Mutating a minibinder against a tetratricopeptide repeat protein

The target is a tetratricopeptide repeat protein, or possibly one domain of it. Its binding site is mostly helical, with nonpolar patches set among charged and polar side chains.

Target sequence: MIAWDDITAAIGLALSGEGERGAQRLRGLWEQTRDPDHAQRCVLAHYLADLEAELDDEVAWDERALAEYPHVRDEDLAPVGIASAAGLAPSLHLNLGDGYLRQGQTREAQAQLDAGLASADALPDDGYGAMIRQGLLRLADRVAEVTGT

Starting binder, 71 residues: MIYEIPLSENDLEALREMEDLKKYPVGDTKDEKYVSFATLYDDDGREFTAAVTYIIDEDGNEEVIGLRVSL

Predicted complex (target, then binder):
């Protein structure tokens, strides 16, 4: 029922510098989703996390995205030009790991970093994949600094 | 994570050459402001998708005013 073009338009609005309007639009779309809409929920939650002002709310959205992820199939993502669901896992782990670290949840951040690194072979060989790998490396440095390792 | 990318002349030249990008209206009644998703290239030649924000002025000229990515 919810159209992928509506999700894409809301993401575009958010990324145009209209973060609050974009977030309101994305939250409205989230409310229209139903339980089987795993890919839509994964994508919506992923972007909503980026737009939350409060860290605990950001982390909650990142947790929701990762909870939907195991049910996301490659064919579900074709309308938005994402070639592989497997390629999303490192980003989801990176974002949740970053959120946990900023909350001071260092063990949970380490676990997400490990999962992100373990899944990194699925990243596409493009600029997106390169940016996520660099993000994971920077997260690793930050976790190591906090733990003294 | 949302990153703003500095506008470079290479990116602006690449964007001027693109055709038929879907325009998502994002402006109010006075601003013909749009966002499109475009494929650009980093310094190492790797492609990435960015959200390109631009306005169309009263003469019909397009001006890019922002370039953002989300990871």

At the start, binder V35 and F37 cover target G12, while binder I2, A51, R68 and S70 gather around target L15. Binder M1, I2 and S70 meet target D50, and binder residues 46 to 48 run along the target loop at G127.

All structures and outcomes here are computed predictions, and none was measured experimentally. Each design is made from the baseline, the best design so far, and compared with it. Mutations are always in the binder.

What happens with F to T at position 37 and R to T at position 68?

Result: The pair is predicted to be very harmful, and no reliable pose emerges. In the baseline, binder F37 on strand 2 covers target T8, I11 and G12, while binder R68 on strand 4 lies against target L15 and hydrogen-bonds to its backbone. Threonine may be too short for either role, though the two effects cannot be separated.

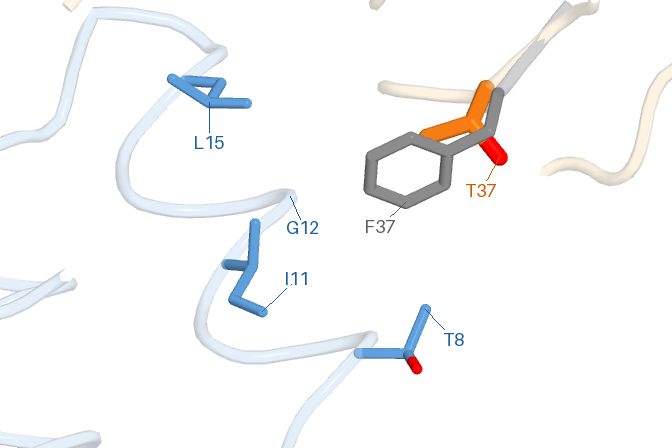
F to T at position 37, overlaid on the baseline pose near target T8, I11, G12 and L15, with the old side chain gray, the new one orange and target residues blue. Dashes in these pictures mark polar contacts in a single prediction; the text counts only contacts that most of the models share.

How about Y to I at position 24 with E to D at position 47?

Result: This design is computed to be unfavorable. Binder loop residue 24 loses its hydrogen bond to target D5 and its contact with T8, keeping only A9. On strand 3, binder D47 retains the backbone hydrogen bond to target G127 but puts a negative charge near target D126. The lost contacts, the repulsion or both could be responsible.

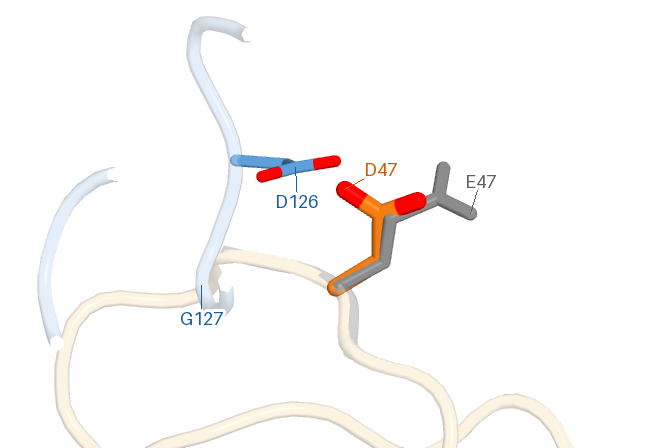
E to D at position 47, beside target D126 and G127.

What follows from F to W at position 37 and S to R at position 70?

Result: Together they are predicted to be strongly harmful, leaving the binder's placement uncertain. Binder S70 on strand 4 had touched target L15 and Y47 and hydrogen-bonded to D50. Both replacements are larger, so crowding there or against target G12 is plausible, but neither can be singled out.

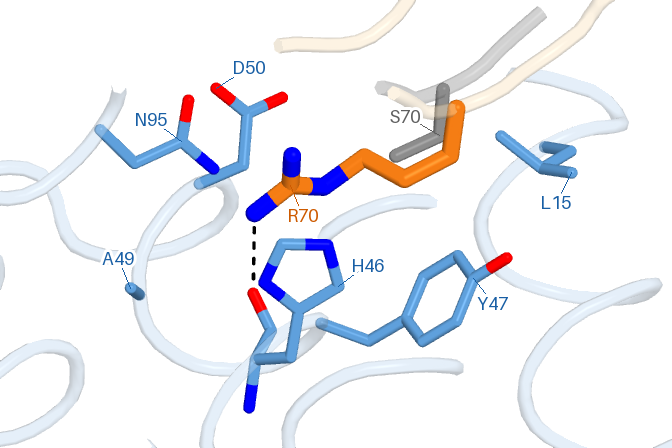
S to R at position 70, among target L15, H46, Y47, D50 and N95.

What does I to V at position 2 do?

Result: The mutation is computed to be highly unfavorable. Binder I2 on strand 1 touches target L15 and D50, whereas valine reaches only L15. Binder L71 also loses its backbone hydrogen bond to target S91. Valine is just one carbon smaller, which suggests that a close fit here helps seat both ends of the binder chain.

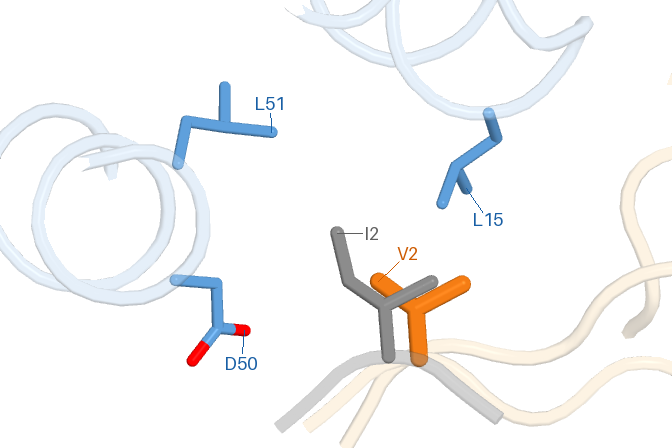
I to V at position 2, with target L15, D50 and L51.

And I to D at position 2 with R to K at position 68?

Result: This combination is predicted to be very harmful, and the complex cannot be modelled with confidence. Aspartate would put a negative charge where isoleucine lay against nonpolar target L15 and acidic D50. Lysine may also fail to reproduce arginine's hydrogen bond to the target backbone, so the cause could be shared.

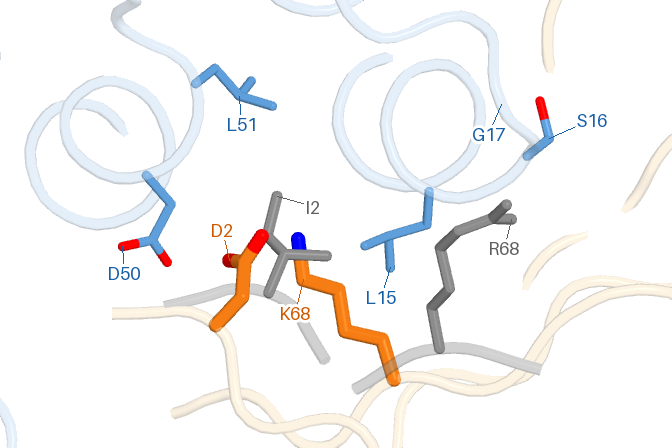
R to K at position 68 and I to D at position 2, near target L15, S16 and D50.

What comes of D to E at position 31 and S to K at position 70?

Result: The pair is predicted to be helpful and becomes the baseline. Binder K70 forms a salt bridge with target D50, rests against H46 and Y47, and hydrogen-bonds to N95, giving up serine's contact with L15. New hydrogen bonds join the binder M1 backbone to target N95 and binder R68 to the target S16 backbone, while binder L71 loses its bond to target H46. Loop position 31 makes no lasting contact either way, so pairing lysine with an acid is the likelier explanation, although it is not tested alone.

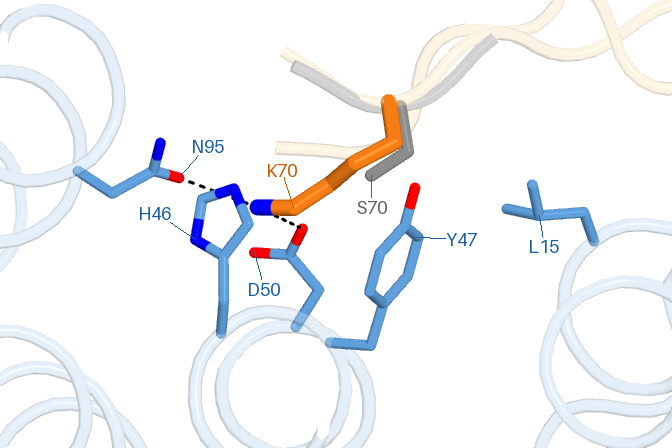
S to K at position 70, among target L15, H46, Y47, D50 and N95.

What is the effect of E to T at position 19?

Result: It is predicted to be harmless, with no gain, and is not kept. This binder loop position has no stable contact with the target before or after. The hydrogen bond from binder R68 to target S16 disappears, suggesting that it contributes little.

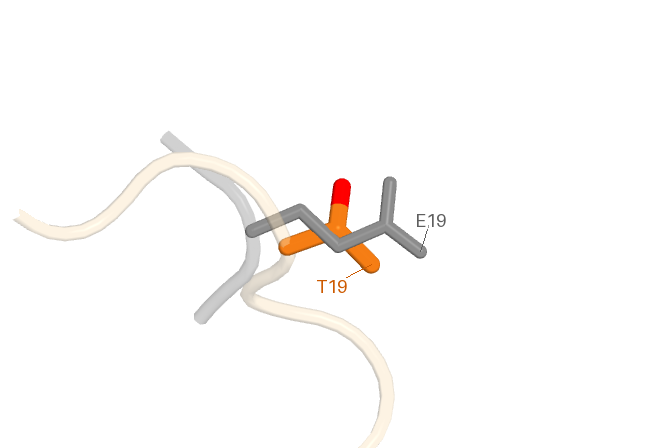
E to T at position 19, with no target residue near enough to draw.

How do R to I at position 46 and K to Y at position 70 fare?

Result: They are computed to be strongly unfavorable, with no dependable pose. Binder R46 on strand 3 had leaned on target D126, and binder K70 had paired with target D50. Each mutation removes a positive charge beside a target acid, which may explain the setback.

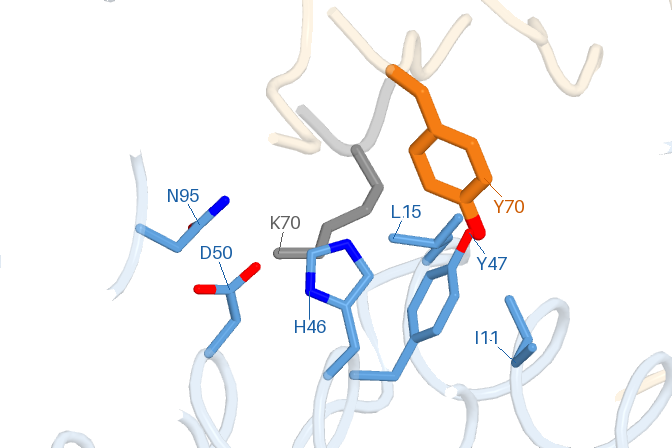
K to Y at position 70, overlaid on the baseline pose near target H46, Y47, D50 and N95.

What about G to S at position 66?

Result: Serine is computed to be favorable and joins the baseline. Neither residue at this strand 4 position holds a contact with the target, so the contacts do not explain the gain. Glycine is flexible and generally a poor strand former, so serine might steady the strand carrying binder R68 and K70.

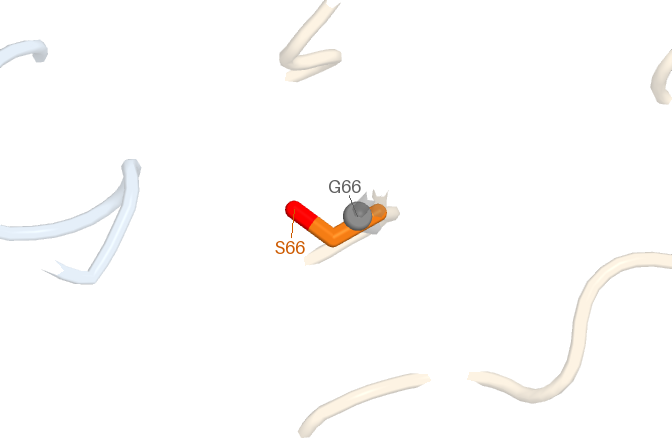
G to S at position 66, with no target residue close enough to show.

What does K to Y at position 70 do alone?

Result: By itself it is predicted to be very harmful. Tyrosine touches target L15, H46, Y47 and D50 and hydrogen-bonds to the H46 backbone, but the salt bridge to D50 and the bond to N95 are gone. Binder M1, F37 and L71 also lose contacts with target L94, I11 and N95, respectively, though binder V69 gains one with target M131. A neutral ring apparently cannot replace lysine's charged tip and may displace its neighbors.

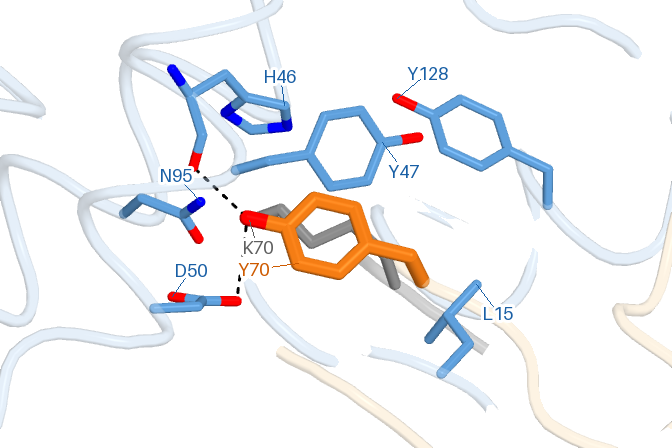
K to Y at position 70, with target L15, H46, Y47, D50, N95 and Y128.

How does L to I at position 15 turn out?

Result: The swap is computed to be neutral, and the baseline stands. The binder's own L15 lies in helix 1, and neither it nor the similarly nonpolar isoleucine engages the target consistently.

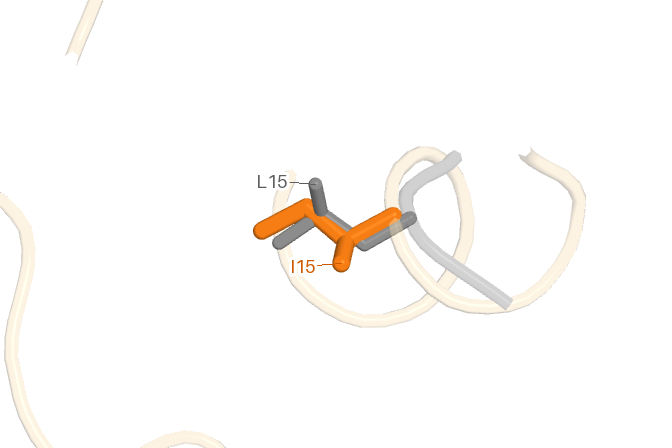
L to I at binder position 15, with no target residue in drawing range.

What happens with Y to I at position 3?

Result: This mutation is predicted to be harmless but is not adopted. On strand 1, tyrosine only grazes target R138, and isoleucine just brushes target M131. Trading one marginal contact for another seems to matter little.

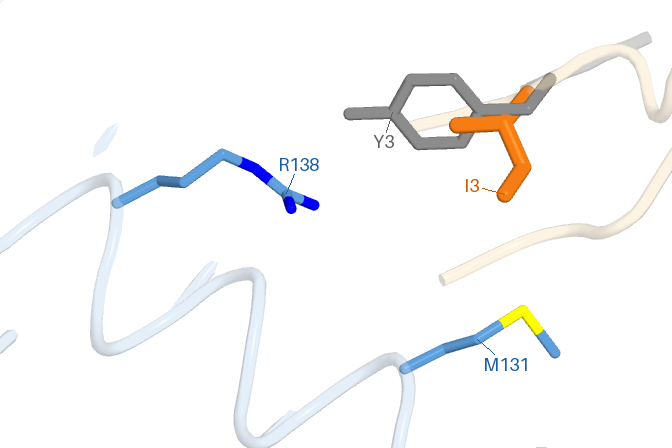
Y to I at position 3, near target M131 and R138.

And D to K at position 28?

Result: The charge reversal is computed to be neutral, so aspartate stays. This binder loop residue goes from no persistent contact to a glancing one with target E18 and R21, probably too slight to count.

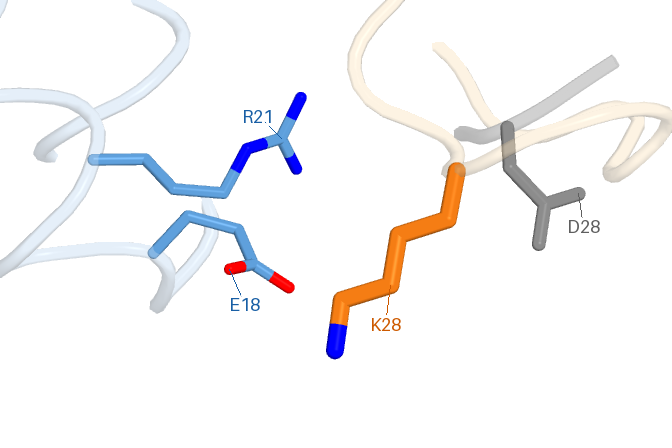
D to K at position 28, near target E18 and R21.

What follows from F to R at position 48 with V to A at position 69?

Result: The design is predicted to be harmful. Binder F48 on strand 3 covers target G127 and M131, while arginine keeps only G127. Binder Y3 picks up M131, but binder K70 loses its packing against target D50 and its hydrogen bond to N95. Losing the ring may be the cost, although alanine at 69, without a steady contact itself, could unsettle strand 4.

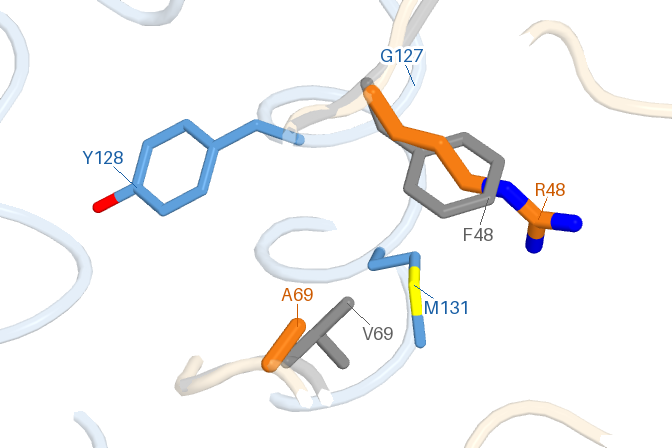
F to R at position 48 and V to A at position 69, with target G127, Y128 and M131.

What does E to K at position 32 change?

Result: It is computed to make little difference and is left behind. Neither residue in this binder loop settles against the target. Binder V26 loses contact with target L13 at no evident cost.

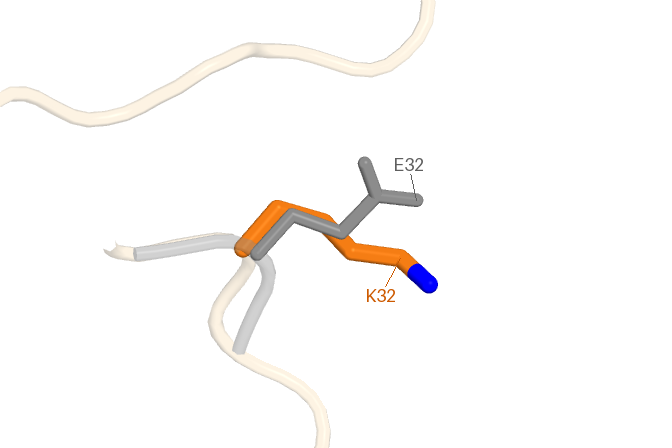
E to K at position 32, with no target residue near enough to appear.

How does F to Y at position 48 fare?

Result: Tyrosine is predicted to be harmless, and the baseline keeps phenylalanine. Both rings lie on target G127 and M131, consistent with a patch that suits an aromatic side chain and gains nothing from a hydroxyl.

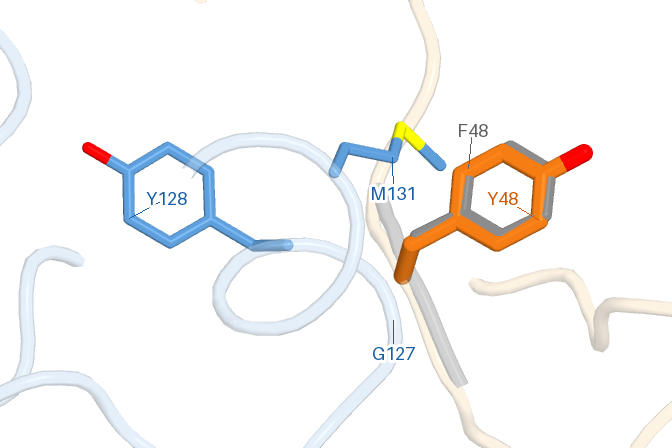
F to Y at position 48, beside target G127, Y128 and M131.

What about L to E at position 71?

Result: Glutamate is computed to be neutral and is not carried forward. The binder's terminal residue keeps its backbone hydrogen bonds to target S91 and N95, still touches M131 and I132, and adds L94. Elsewhere, binder Y3 and V69 gain contacts while V26, F48 and K70 each lose some packing. The backbone may matter more here than the side chain, or the gains and losses may cancel.

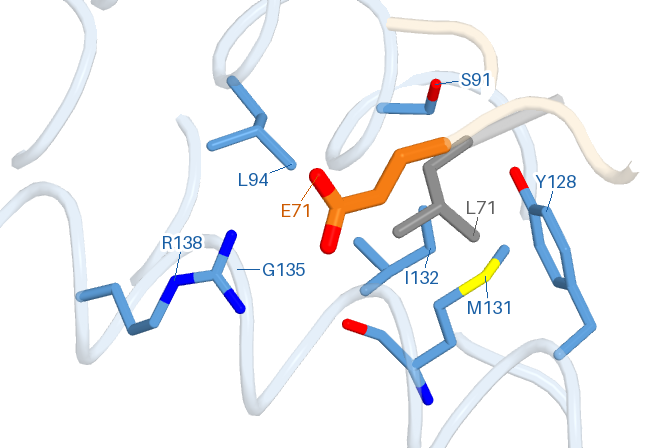
L to E at position 71, among target S91, L94, M131, I132 and R138.

The best design overall carries D to E at position 31, G to S at position 66 and S to K at position 70. It is predicted to bind better than the start, and its interface is modelled with confidence.

Final sequence: MIYEIPLSENDLEALREMEDLKKYPVGDTKEEKYVSFATLYDDDGREFTAAVTYIIDEDGNEEVISLRVKL

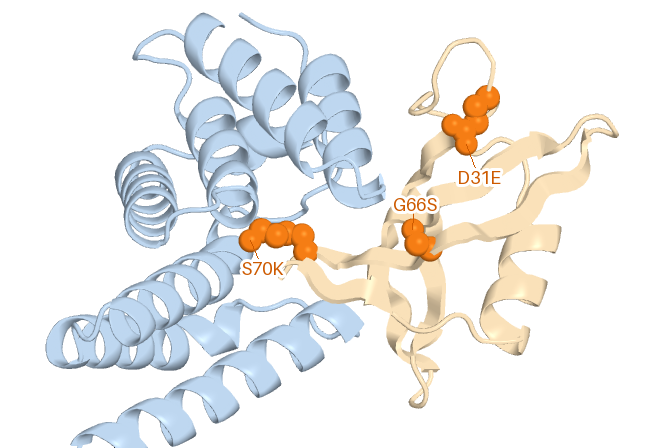
The final complex, with the target pale blue, the binder pale orange and side chains that differ from the start as orange spheres.

What does this target want from a binder?

The predictions favor lysine at binder position 70, reaching target D50 and N95, and isoleucine at position 2, spanning target L15 and D50. They also favor serine over glycine at position 66, despite its lack of steady target contact. Either phenylalanine or tyrosine suits position 48, over target G127 and M131.

Binder Y24, F37 and R68 look worth keeping for their packing or hydrogen bonds, though each was changed only alongside another mutation. Position 71 supplies backbone hydrogen bonds and accepts leucine or glutamate, and peripheral positions 3, 15, 19, 28 and 32 tolerate the mutations tried.

The clearest things to avoid are a shorter side chain at position 2 and tyrosine at position 70. Less certainly, the predictions also argue against bringing acidic side chains close to target D50 or D126.